Interviewer: How does a nanobody grip a site that mixes charged arginines and polar histidines with aromatic rings? The target is a bacterial hemerythrin HHE cation binding domain-containing protein.

Target: MTPGPRGRGGHGLDPERRARHRHDQSVFHRLLERHDAIQRQREVLDNGIRTLTTSADPEVVALLHDHVPAMHQRLEEGFALRRWDPLYVEIFAHRQQLRMAIELLEDGVRVEETSDDLWVVRLIQAHGTAVDAFVAHGHEAAGQPSPMPGEGKD

Starting nanobody: EVQLVESGGGLVKPGGSLRLSCAASGRGFSLSFLAWFRQAPGKEREFVSAILTHGDTLYADSVKGRFTISRDNAKNSLYLQMNSLRAEDTAVYYCAAVLYADYLDDEEDWDYWGQGTLVTVSS

Predicted starting complex, target first:
């Protein structure tokens, strides 16, 4: 038996990782449902991006405070997500070259994603654009693969 | 809420073909990931194939090259064309739907399920 995408390991996940995955996916679903309550600003840096994601709704802020640190932890562990999205596959393949700094705010979260590797910088910047689309369009955007660096340019 | 109804199962000889259909009712079909799972007698339900909103597909190794998943959003329908059928393909086949899943081959990531349609491959 040869697994398909690395996601076949879903049944092979230990009970703790399986429970975390179900929780994380539930939080992400709820954020996508409420995408219209989220405001986002993104600044492109020479070595990455800096983002500010906020909401006037305390429930949405709580979801952001759960979601963003959880995604950071999964990246550090190599506990992949969006295994069908080539941008995320590539990001997880280079995870050890990506730095993420998170500041929890009363009304949201500030994140800085950076790298010393030029390719990883481009992946980070493409990731920032993909998240912009999730905030703008919710499930419509999240259900599609994210453009790789160099795609979607004018 | 989404309701799913499978059809097209039946008895077929090894090497034969069947086409399964899954009719959906409710809202959000075009935004949903869709899948087929199957459960053979005495075994756990296993992943067969998935199709994403943009048309990308994923197949279990055991069916790759023999089965083709497709969707028709205008008809709110999901299909599974099964060719070169083998005895080990005998199972109840279920369609499933979810707005979003990270692990497409994990049945726990899917929210809505049909009742199943039986496929029997026998001489």

Designer: Structures and outcomes alike are computed rather than measured, with each effect drawn from comparing predicted interfaces. Numbering is sequential along each chain, not by antibody convention.

Interviewer: Verdict on Tyr100Ser, in the binder's CDR3?

Designer: Predicted beneficial, so it carries forward. Tyrosine lies against target Phe28, His29, Arg82, Trp84 and Ala142. Serine gives up that packing, keeps the backbone hydrogen bond to His29 and adds another through its hydroxyl. A smaller residue may fit more comfortably here.

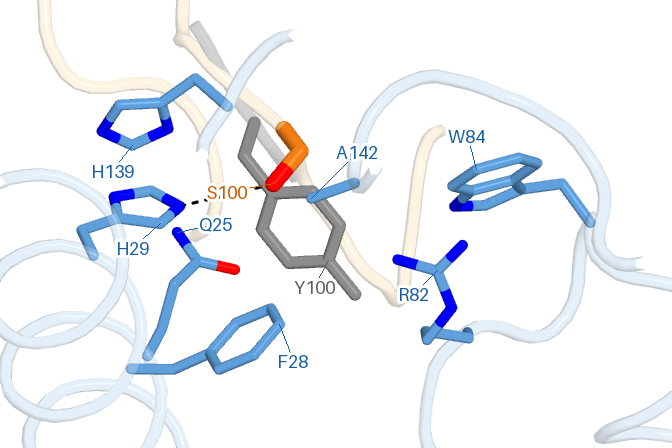
Tyr100Ser near target Phe28, His29 and Trp84, with the old side chain gray, the new orange and target residues blue. These views use one predicted model apiece and draw its polar contacts as dashes; the description keeps to bonds found in a majority of the models.

Interviewer: What would you expect from Leu99Met with Ser100Pro?

Designer: Expect roughly unchanged binding, so neither is kept. Methionine reaches target His29 as well as His139. Proline loses the hydroxyl's bond but keeps the backbone one and touches target Gly143.

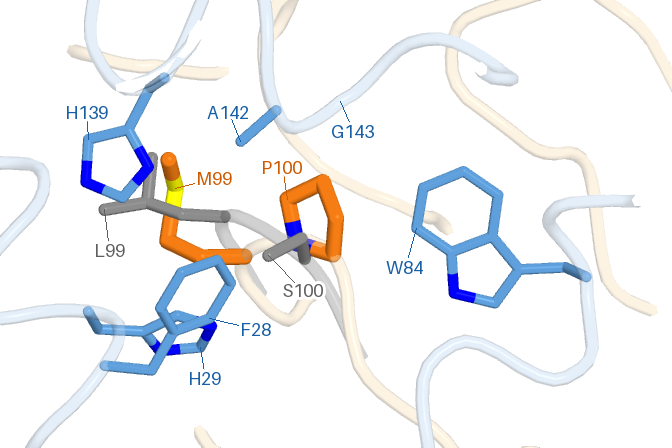
Leu99Met and Ser100Pro near target His29, His139 and Gly143.

Interviewer: Is Leu52Ile with Asp102Gln worse than the best design so far?

Designer: Yes, far worse in prediction. Either residue at CDR2 position 52 meets target Trp84. In CDR3, glutamine loses aspartate's side-chain bond to the target Arg82 backbone, leaving a backbone-to-backbone link. That may be the cost, though neither mutation is isolated.

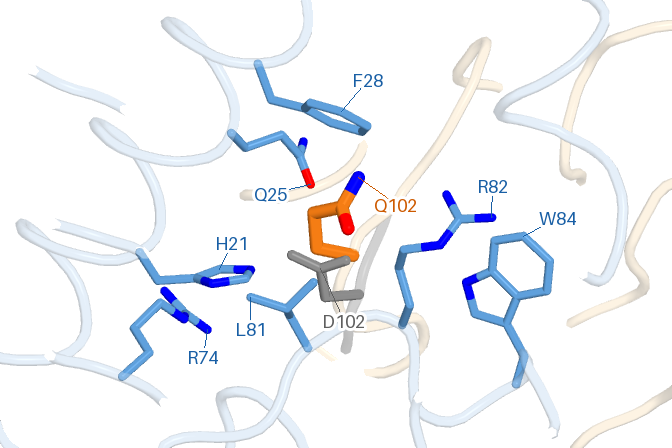
Asp102Gln near target His21, Gln25 and Arg82.

Interviewer: Verdict on Leu31Tyr, in CDR1?

Designer: Predicted detrimental. The ring adds target His139 to leucine's contact with Glu140, but binder His54 loses its hydrogen bond to the target Gly143 backbone. The extra bulk may disturb the neighboring loop.

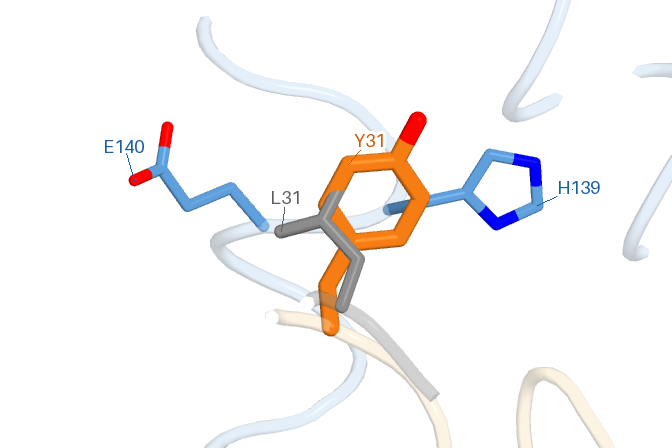
Leu31Tyr beside target His139 and Glu140.

Interviewer: What would you expect from Asp102Asn with Glu107Leu?

Designer: Expect much weaker binding. Position 107 hardly engages the target either way. Asparagine, similar in shape but uncharged, loses the bond to the target Arg82 backbone. The binder shifts, and its Ser100 lets go of target His29, suggesting that the carboxylate anchors the loop.

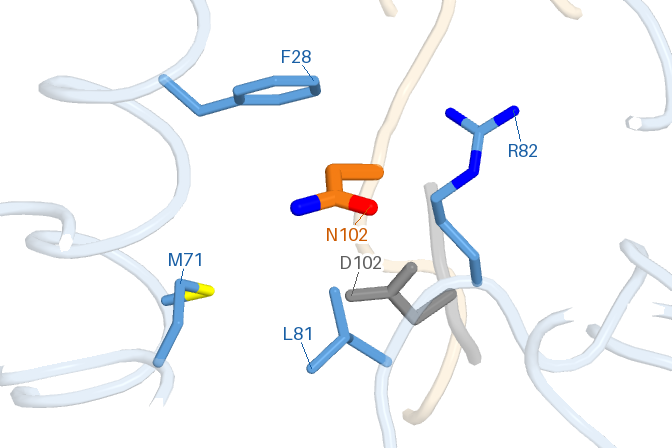
Asp102Asn near target Leu81 and Arg82, with the old binder laid onto the new pose.

Interviewer: Is the variant with Phe33Thr and Thr53Leu worse?

Designer: Yes, predicted far worse, with no reliable placement. Binder Phe33 normally rests against target Trp84 and Gly143, while binder Thr53 hydrogen-bonds to that glycine's backbone. Losing either the ring or the hydroxyl could be responsible.

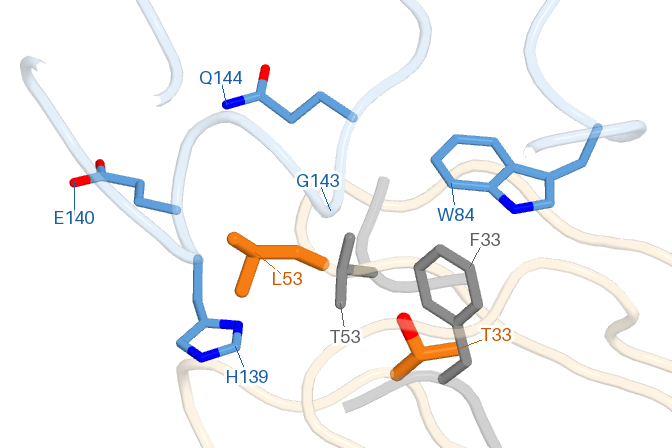
Phe33Thr and Thr53Leu near target Trp84 and Gly143.

Interviewer: Verdict on Leu99Asp with Tyr103Asp?

Designer: Strongly detrimental in prediction, and the binder's position becomes uncertain. The leucine normally touches target His139. The tyrosine nestles among target Leu13, His21, Phe79, Ala80 and Arg83, bonding to the Ala80 backbone. Short, charged side chains probably replace that packing poorly.

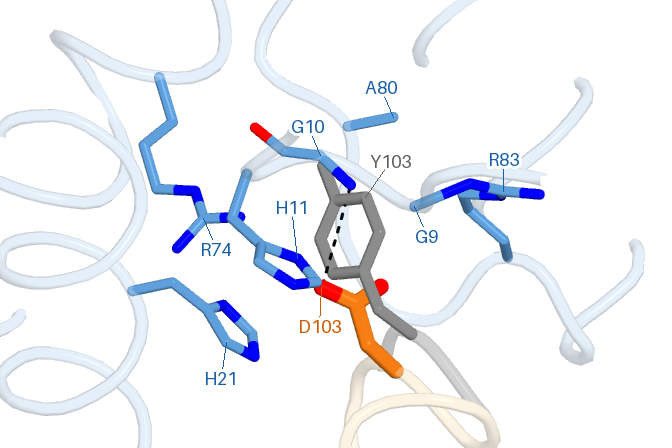
Tyr103Asp near target His21, Ala80 and Arg83.

Interviewer: What would you expect from Phe33Val with Tyr103Phe?

Designer: Expect much weaker binding, with no dependable arrangement to inspect. Valine removes the ring facing target Trp84, and phenylalanine lacks the hydroxyl that bonds to target Ala80. Their effects cannot be separated.

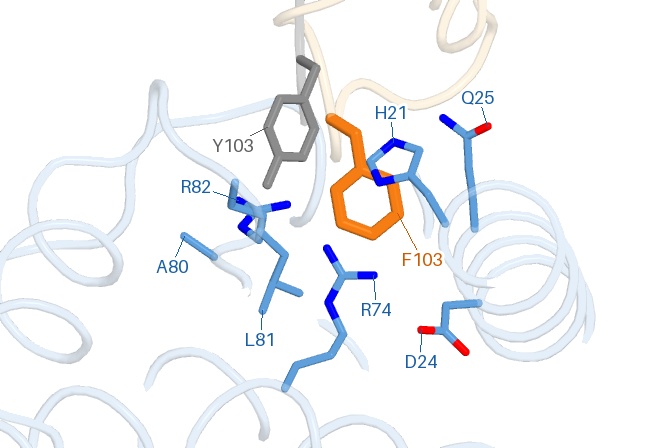
Tyr103Phe near target His21, Arg74 and Ala80.

Interviewer: Is Tyr103Asn with Glu107Arg worse than the best design so far?

Designer: Yes, it is predicted worse. Of the tyrosine's partners, asparagine keeps only target Arg83, and the new arginine finds no stable contact. The binder moves and loses salt bridges to target Arg18 and Arg22. A small amide probably cannot fill the ring's space.

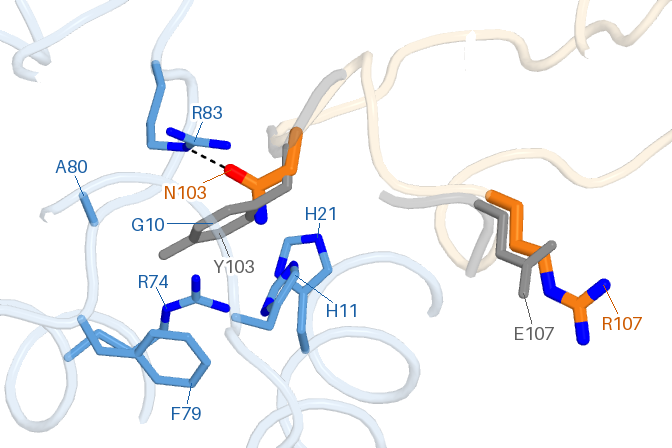
Tyr103Asn and Glu107Arg near target Phe79, Ala80 and Arg83.

Interviewer: Verdict on Ala101Leu with Glu108Gln?

Designer: Predicted strongly detrimental, with no convincing docked structure. The alanine's backbone normally bonds to target Trp84, and the glutamate pairs with target Arg18. Leucine may crowd CDR3, while neutral glutamine cannot form that salt bridge.

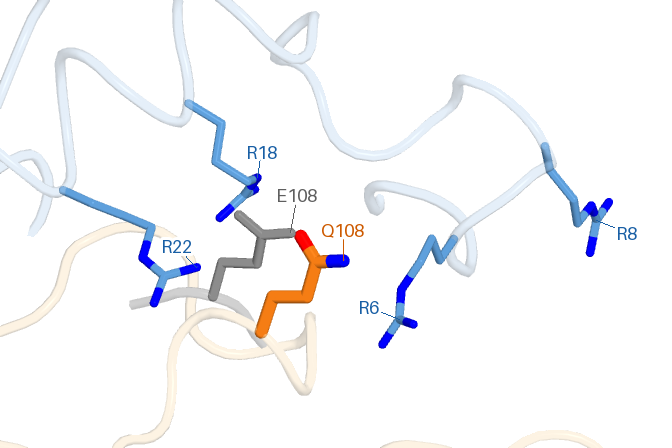
Glu108Gln near target Arg18 and Arg22.

Interviewer: What would you expect from Thr53Asn with Leu99Phe?

Designer: Expect similar binding, so the best design so far stands. Asparagine touches target Gly143 without threonine's hydrogen bond, and phenylalanine takes over leucine's contact with target His139. Position 99 seems to accept various hydrophobic shapes.

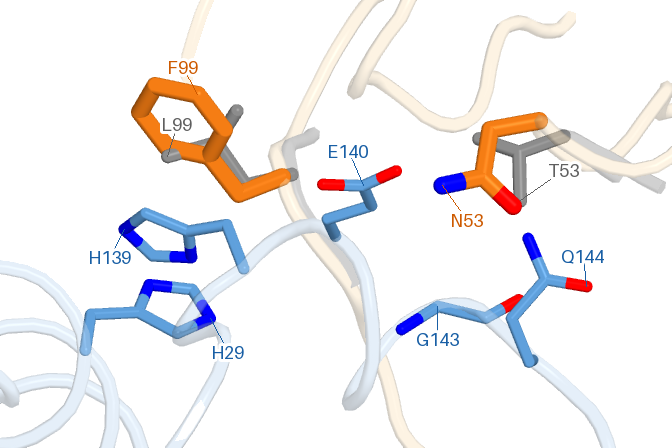
Thr53Asn and Leu99Phe near target His139 and Gly143.

Interviewer: Is the variant with Ser32Tyr and Glu108Asp worse?

Designer: No, it is predicted better, and both carry forward. Neither residue at CDR1 position 32 holds a lasting target contact. The shorter acid keeps the salt bridge to target Arg18, and binder Asp102 gains a backbone bond with target Arg83. CDR3 may sit better, but the contacts don't show which mutation helps.

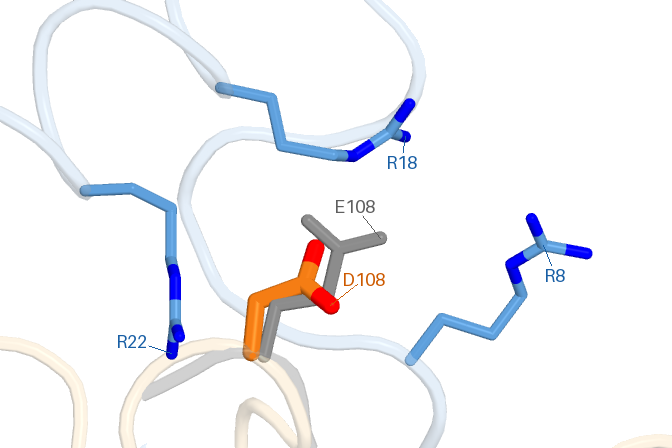
Glu108Asp near target Arg8, Arg18 and Arg22.

Interviewer: Verdict on Ala101Asn with Asp109Glu?

Designer: Predicted beneficial, and both are kept. Asparagine preserves the backbone bond to target Trp84 and adds hydrogen bonds to target His21 and Gln25, which alanine's methyl cannot offer. Glutamate gives up aspartate's bonds to that same pair but still touches His21. The binder shifts, and position 101 may be better placed to serve these polar partners.

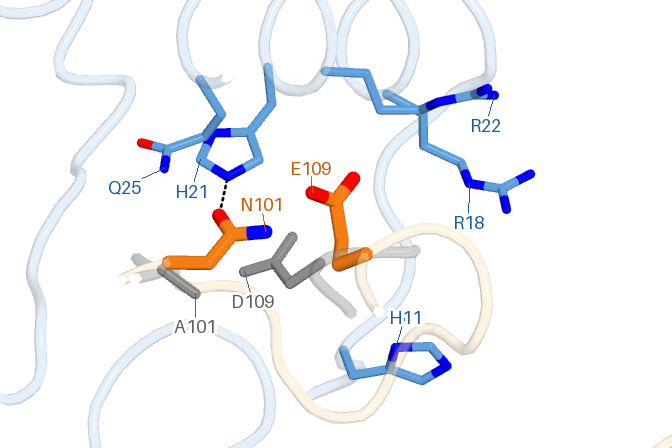
Ala101Asn and Asp109Glu near target His21 and Gln25.

Interviewer: What would you expect from Phe33Ile with Asn101Trp?

Designer: Expect much weaker binding, and no trustworthy placement. Isoleucine removes the aromatic contact with target Trp84. Tryptophan replaces the amide that bonds to target His21 and Gln25, and may be too large for that space.

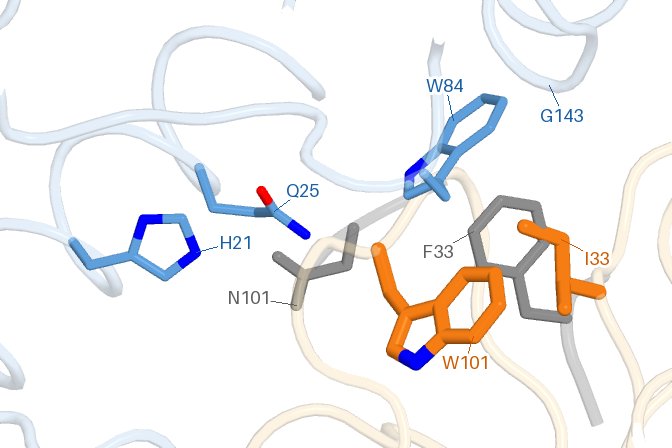
Phe33Ile and Asn101Trp near target His21, Gln25 and Trp84.

Interviewer: Is Asp106Tyr, in CDR3, worse than the best design so far?

Designer: No, it is predicted equivalent, and aspartate stays. Tyrosine trades a salt bridge with target Arg18 for packing against target Gly12, Leu13 and Arg18, plus a bond to the Leu13 backbone. The gain and loss apparently balance.

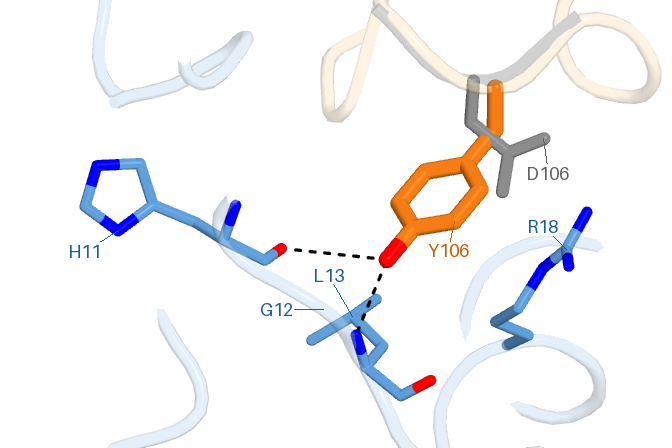
Asp106Tyr near target Gly12, Leu13 and Arg18.

Interviewer: Verdict on Leu99Ile with Asp102Asn?

Designer: Predicted strongly detrimental. Isoleucine still meets target His139, but asparagine loses the bonds to the target Arg82 and Arg83 backbones and the Arg83 salt bridge. The binder moves, and its Asn101 releases target Gln25. The missing carboxylate is again the likelier cause.

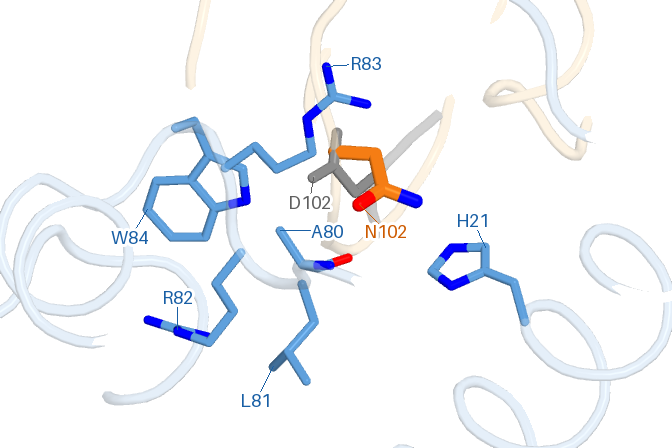
Asp102Asn near target His21, Arg82 and Arg83.

Interviewer: Which variant ranks best overall?

Designer: The one combining Ser32Tyr, Tyr100Ser, Ala101Asn, Glu108Asp and Asp109Glu. It is predicted to bind far better than the start, with a confidently modelled interface.

Its sequence: EVQLVESGGGLVKPGGSLRLSCAASGRGFSLYFLAWFRQAPGKEREFVSAILTHGDTLYADSVKGRFTISRDNAKNSLYLQMNSLRAEDTAVYYCAAVLSNDYLDDEDEWDYWGQGTLVTVSS

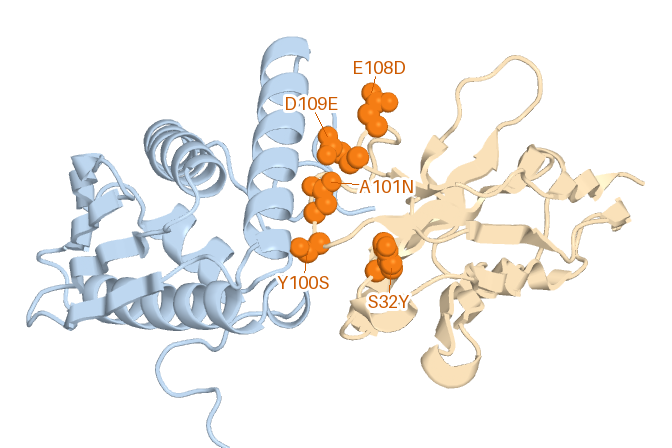
The whole final complex, target pale blue and binder pale orange, with side chains that differ from the start as orange spheres.

Interviewer: What does this target want from a binder?

Designer: The predictions favor a CDR3 with a small residue at 100 beside target His29, asparagine at 101 for target His21 and Gln25, and aspartate at 102 for target Arg82 and Arg83. They also favor tyrosine at 103 for packing and its bond to target Ala80, an acid at 108 facing target Arg18, a hydrophobic residue at 99, and phenylalanine at 33 against target Trp84.

They disfavor losing the charge at 102, losing the rings at 33 or 103, and adding bulk at 101 or tyrosine at 31. Most of these preferences are inferred from paired mutations, so each position's share remains uncertain.